# Binding the acidic, partly oily surface of a CP12 protein

How does a small protein hold a surface that mixes negative charge with exposed hydrophobic side chains? Oily groups benefit from being covered, while carboxylates are costly to take out of water without a polar partner. That is the problem posed by this CP12 domain-containing protein from Synechococcales.

The target sequence is: MATIGDQLQTYRTALAEAQAKGDQAIARKIEQQIKDLEDFQQRHPDEAVAPSPLEVFCDLNPSDINCLVYDD

The starting design, an 87-residue minibinder, is: PKFKLEGIVVDGYKIKKAYEPRFDKETGRWYVELEVEPLGSDADILDGDVMFVTKDDGTYVAKFLIFDKDGNPIWLSATLKKSEVED

Every statement about binding here rests on a prediction, and the structures too are computed rather than measured. Each design in this ranked series is made from the best design so far and compared with it, and its changes carry forward only if it ranks higher.

## The central strands

If I had to sum up the prediction for R29Q+Y31N+D49T+K63G in a word, it'd be worse. In the starting binder, R29, D49 and K63 hydrogen-bond to the target backbone at C67, L54 and L68 respectively, while Y31 lies against the target's L54 and E55. Shorter side chains at 29, 31 and 63 may fail to reach those partners. The variant cannot be placed reliably on the target, so this is an inference from the old contacts.

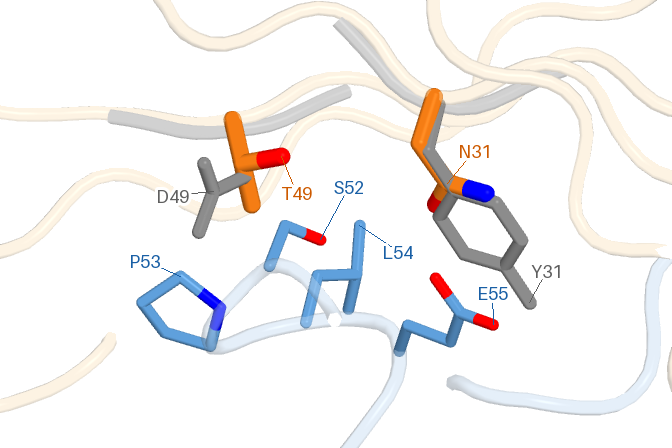
Binder changes D49T+Y31N are overlaid on the earlier pose, with old side chains gray, new ones orange and target S52, P53, L54 and E55 blue. In every panel, a dashed line is a polar contact in that particular model; the text goes by what most predictions agree on, which may be fewer bonds.

Grafting M51R+V53E onto the starting design loosens its predicted grip. The binder's M51 nestles against target L54, C58 and C67, and its V53 against target V69 and Y70. The new arrangement is uncertain, but both changes put charge into largely nonpolar surroundings, where shedding water is probably expensive.

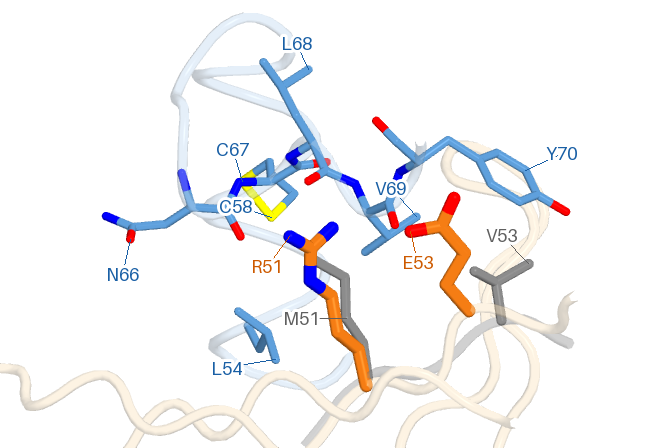
M51R+V53E is overlaid on the earlier pose beside target L54, C58, C67, V69 and Y70.

The R22K+Y31I variant is predicted to bind the target worse. The binder's R22 forms salt bridges with target E47 and E55. Lysine keeps the charge but lacks arginine's broad hydrogen-bonding head, and isoleucine replaces a flat ring with a short branch. With no dependable model of the complex, either could be responsible.

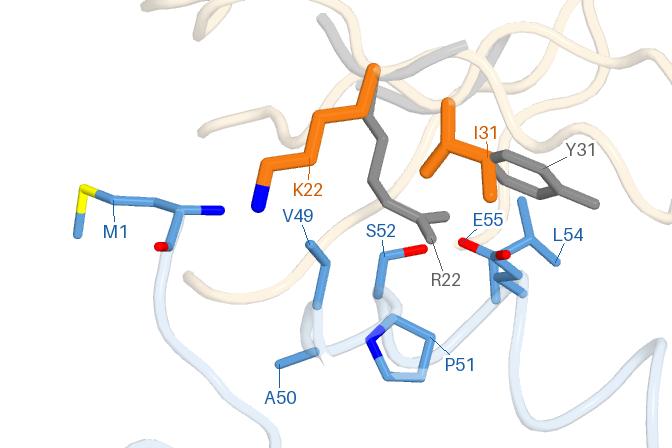
R22K+Y31I is superimposed on the earlier pose near target V49, P51, L54 and E55.

In a word, the forecast for Y31F+K63H is worse. Phenylalanine keeps the ring that meets target L54 and E55 but drops its hydroxyl, while histidine may be too short for lysine's hydrogen bond to the target's L68 backbone. The new contacts are unresolved, and the two effects cannot be separated.

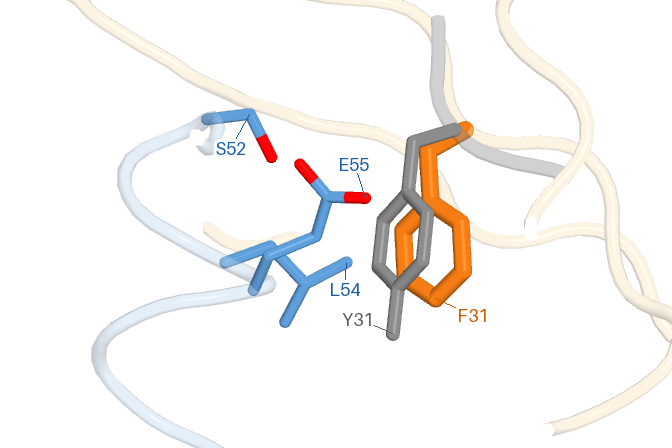
Y31F is shown with target S52, L54 and E55.

Adding Y31R+W75I to the starting design greatly weakens its modelled hold. The binder's W75 spreads across target L54, F57 and N66, so this pair strips aromatic rings from around target L54. No trustworthy pose emerges, but losing that broad cover is a plausible cause.

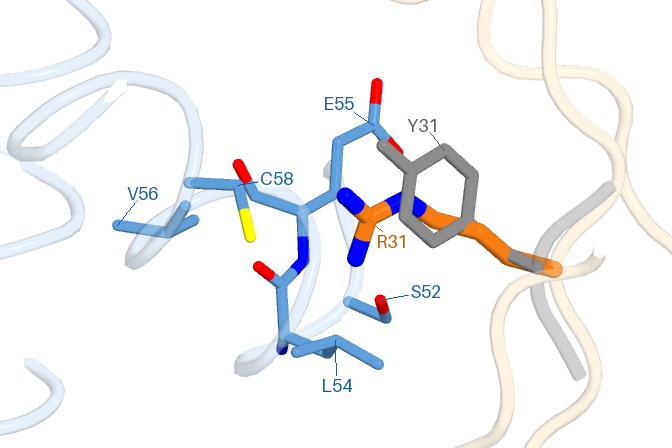
Y31R is overlaid on the earlier pose near target L54, E55 and C58.

## Aromatic rings against the target's helices

The D56K+F67W variant is predicted to bind better, and both changes carry forward. Binder D56 has no consistent partner, whereas K56 brushes the target's D71 and D72, bringing positive charge toward an acidic tail. Binder W67 rests on target K29 as phenylalanine does, but with a larger ring. Either change could help, and binder E20 also picks up contact with target M1.

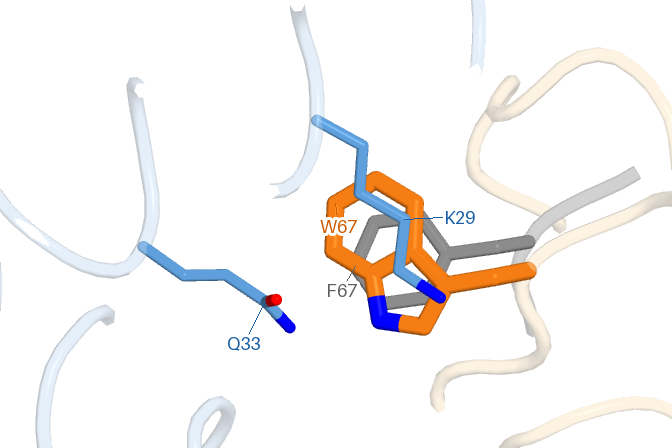
F67W is shown with target K29 and Q33.

My one-word summary of the prediction for Y31H+T54H+V61I+W75L is worse. Smaller side chains at binder positions 31 and 75 may cover target L54 less well, and I61 adds bulk where valine already meets target V69. Binder T54 has no regular contact to lose. The variant's placement is unclear, and no single change can take the blame.

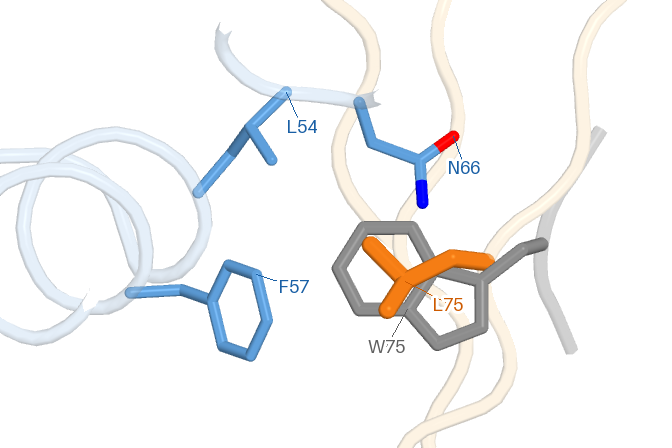
W75L is shown with target L54, F57 and N66.

Grafting Y31F+D49T onto the best design so far sharply loosens its predicted grip. Binder D49 sits against target P53 and L54 and hydrogen-bonds to the latter's backbone, a geometry that branched threonine may not reproduce. The binder's Y31 also loses its hydroxyl. These polar details may matter, though there is no reliable structure to show how.

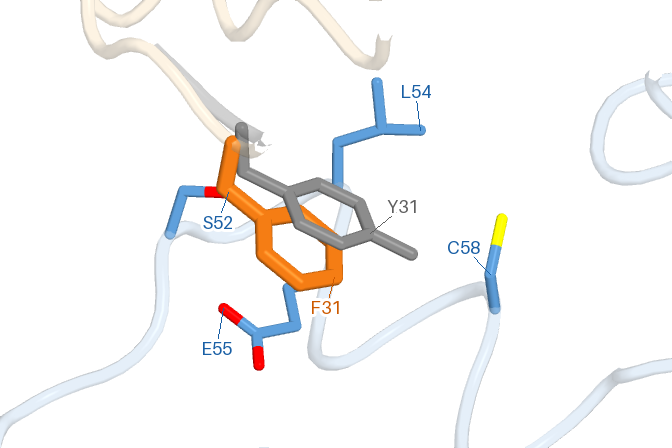
Y31F is laid onto the earlier pose beside target S52, L54, E55 and C58.

The Y31R variant is expected to bind far worse. This change stands alone, so the loss belongs to binder position 31. Arginine might seem a natural partner for target E55, yet the variant finds no convincing pose. The likely lesson is that charge cannot replace tyrosine's fit against target L54 and E55.

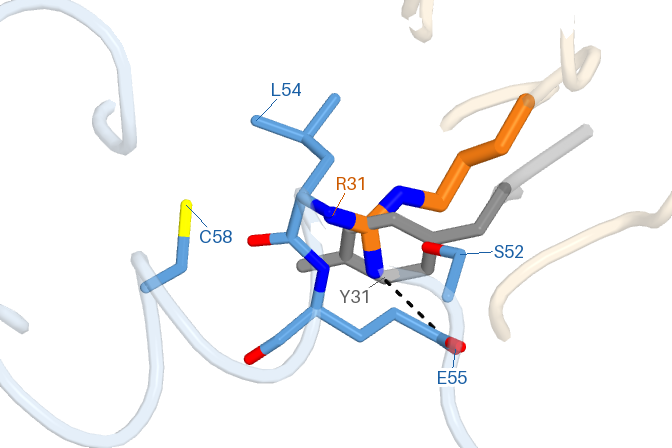
Y31R is shown with target S52, L54, E55 and C58.

## The charged rim and the target's tail

For D47P, the computed verdict in a word is worse. Binder D47 forms a salt bridge with target K29, which proline only grazes. Losing the charge pair is the simplest explanation, although proline may also strain the strand.

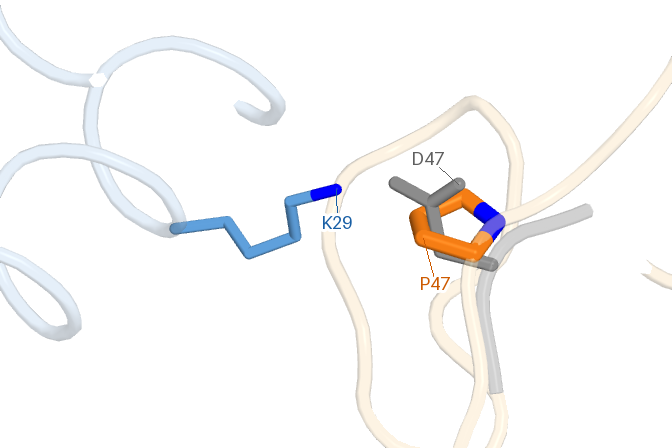
D47P is shown with target K29.

Putting K55V+D70Y into the best design so far greatly weakens its predicted hold. Binder K55 lightly contacts target Y70, D71 and D72, and binder D70 just reaches target A25. Such faint contacts do not explain so large a loss, and the new pose is uncertain. Removing positive charge near the acidic tail may contribute.

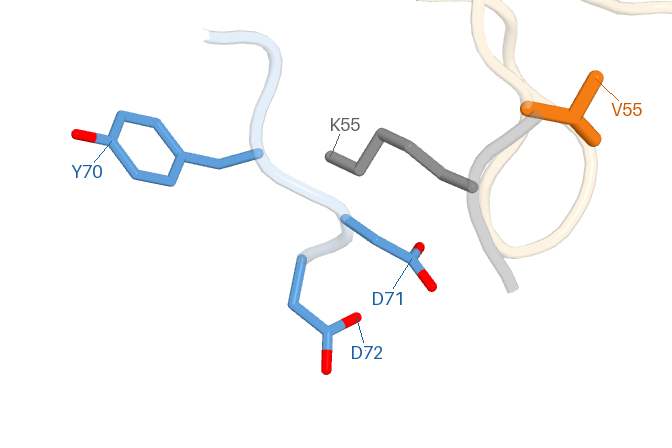
K55V is overlaid on the earlier pose beside target Y70, D71 and D72.

The K56H+W75Q variant is predicted to bind much worse. Mostly neutral histidine replaces the lysine near target D71 and D72, and polar glutamine replaces the ring covering target L54, F57 and N66. I suspect the lost tryptophan, but the changes come together and their contacts cannot be assigned.

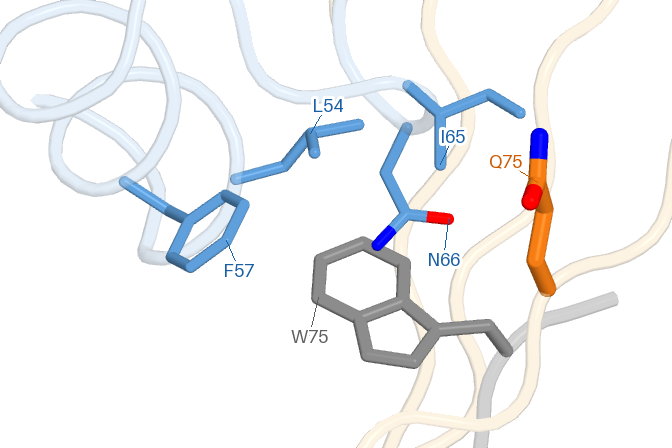
W75Q is shown with target L54, F57, I65 and N66.

Summing up the prediction for R22K+K63F takes two words: far worse. The binder again gives up the arginine that pairs with target E47 and E55, and phenylalanine's side chain cannot donate a hydrogen bond to the target's L68 backbone. Both are plausible costs, though the complex cannot be modelled with confidence.

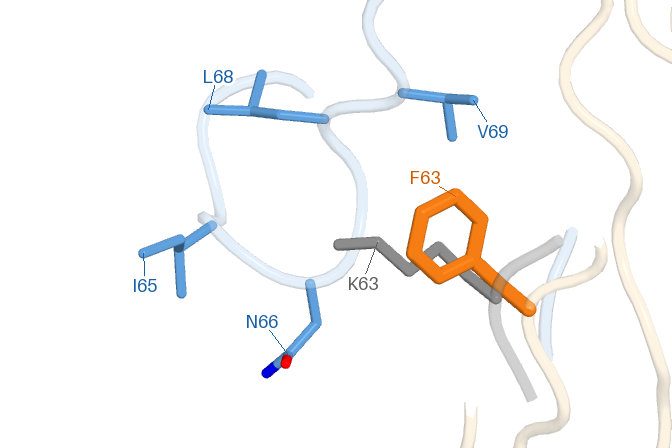
K63F is superimposed on the earlier pose near target I65, N66, L68 and V69.

## Around the target's P53, L54 and E55

Grafting D24N+T54L onto the best design so far greatly improves its predicted grip, and both changes stay. Binder D24 holds a negative charge close to target E55, whereas the similarly shaped but neutral N24 hydrogen-bonds to it. Turning repulsion into attraction is the likeliest explanation. Binder position 54 makes no lasting target contact before or after, though leucine could help indirectly. Elsewhere, binder R22 gains contact with target P51, binder D49 meets and hydrogen-bonds to target S52, and binder E20 leaves target M1.

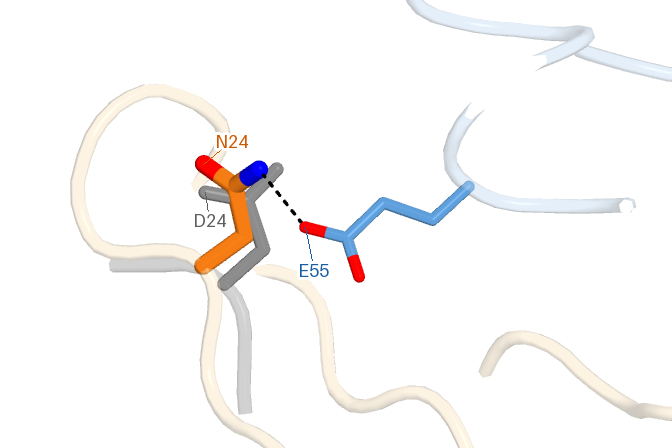
D24N is shown with target E55.

The L65M variant is predicted to bind better and is carried forward. Binder L65 touches target L54, while the longer, more flexible methionine reaches target P53 as well. Binder M51 also regains contact with target C58. The gain probably reflects a snugger fit over this nonpolar patch.

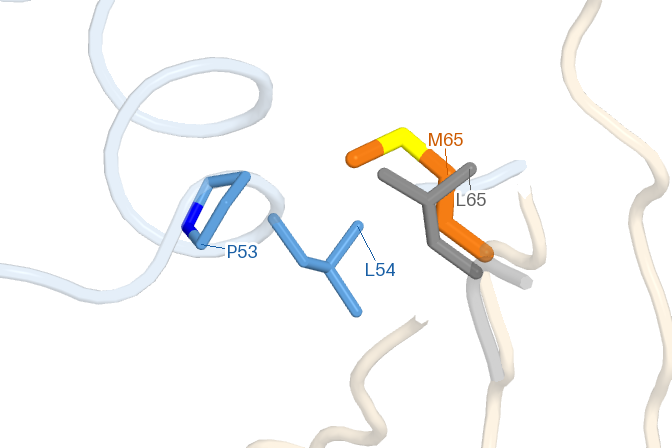
L65M is shown with target P53 and L54.

In a word, the prediction for E26K+D49N+F52L+W67F is better, so these changes are kept. Binder E26 only skims target H44, but K26 forms a salt bridge with target D46. Binder N49 stays against target P53 and L54 while losing aspartate's hydrogen bonds. Binder position 52 still has no steady partner, and the restored F67 still leans on target K29.

Elsewhere, binder D47 recovers its salt bridge to target K29, while binder M51 and K63 lose contact with target C58 and N66 respectively. The charge pairs may outweigh those losses, but no change is tested alone.

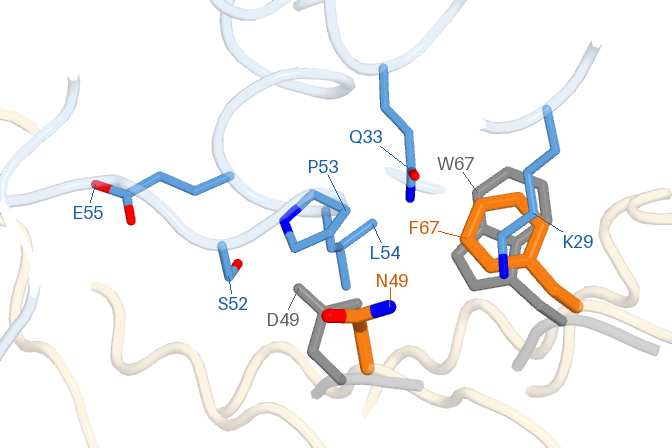
D49N+W67F is shown with target K29, Q33, S52, P53, L54 and E55.

## The whole interface

The best design overall carries D24N+E26K+D49N+F52L+T54L+D56K+L65M. It is predicted to bind far better than the start, and its interface is modelled with confidence.

Its sequence is: PKFKLEGIVVDGYKIKKAYEPRFNKKTGRWYVELEVEPLGSDADILDGNVMLVLKKDGTYVAKFMIFDKDGNPIWLSATLKKSEVED

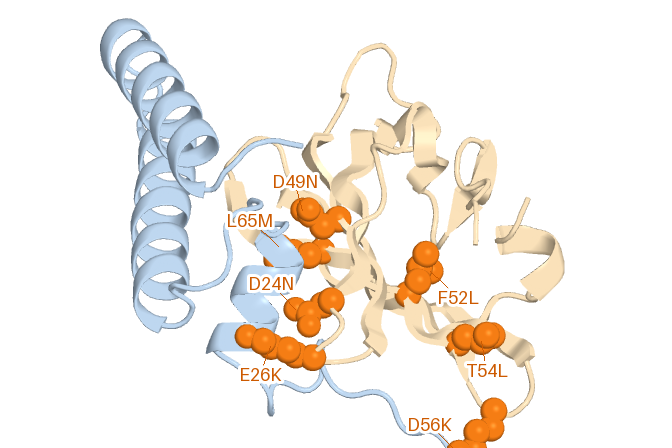
The whole final complex shows the target in pale blue and the binder in pale orange, with side chains that differ from the start as orange spheres.

The predictions favor a hydrophobic center built around target L54, with the binder's aromatic Y31 and W75 alongside flexible M51 and M65. Binder V53 and V61 extend that cover to target V69. Single changes support tyrosine at 31 and methionine at 65, while the evidence for the others comes from combinations.

Around that center, they favor matched polar partners: binder R22 for target E47 and E55, neutral N24 for target E55, K26 for target D46, and lysines at 55 and 56 near target D71. The binder's long R29 and K63 reach the target backbone. Charge needs matching locally, since even this acidic target presents K29, which suits binder D47.

The predictions argue against an acid beside target E55, charged side chains in the nonpolar center, proline at binder position 47, and giving up the binder's Y31 or W75.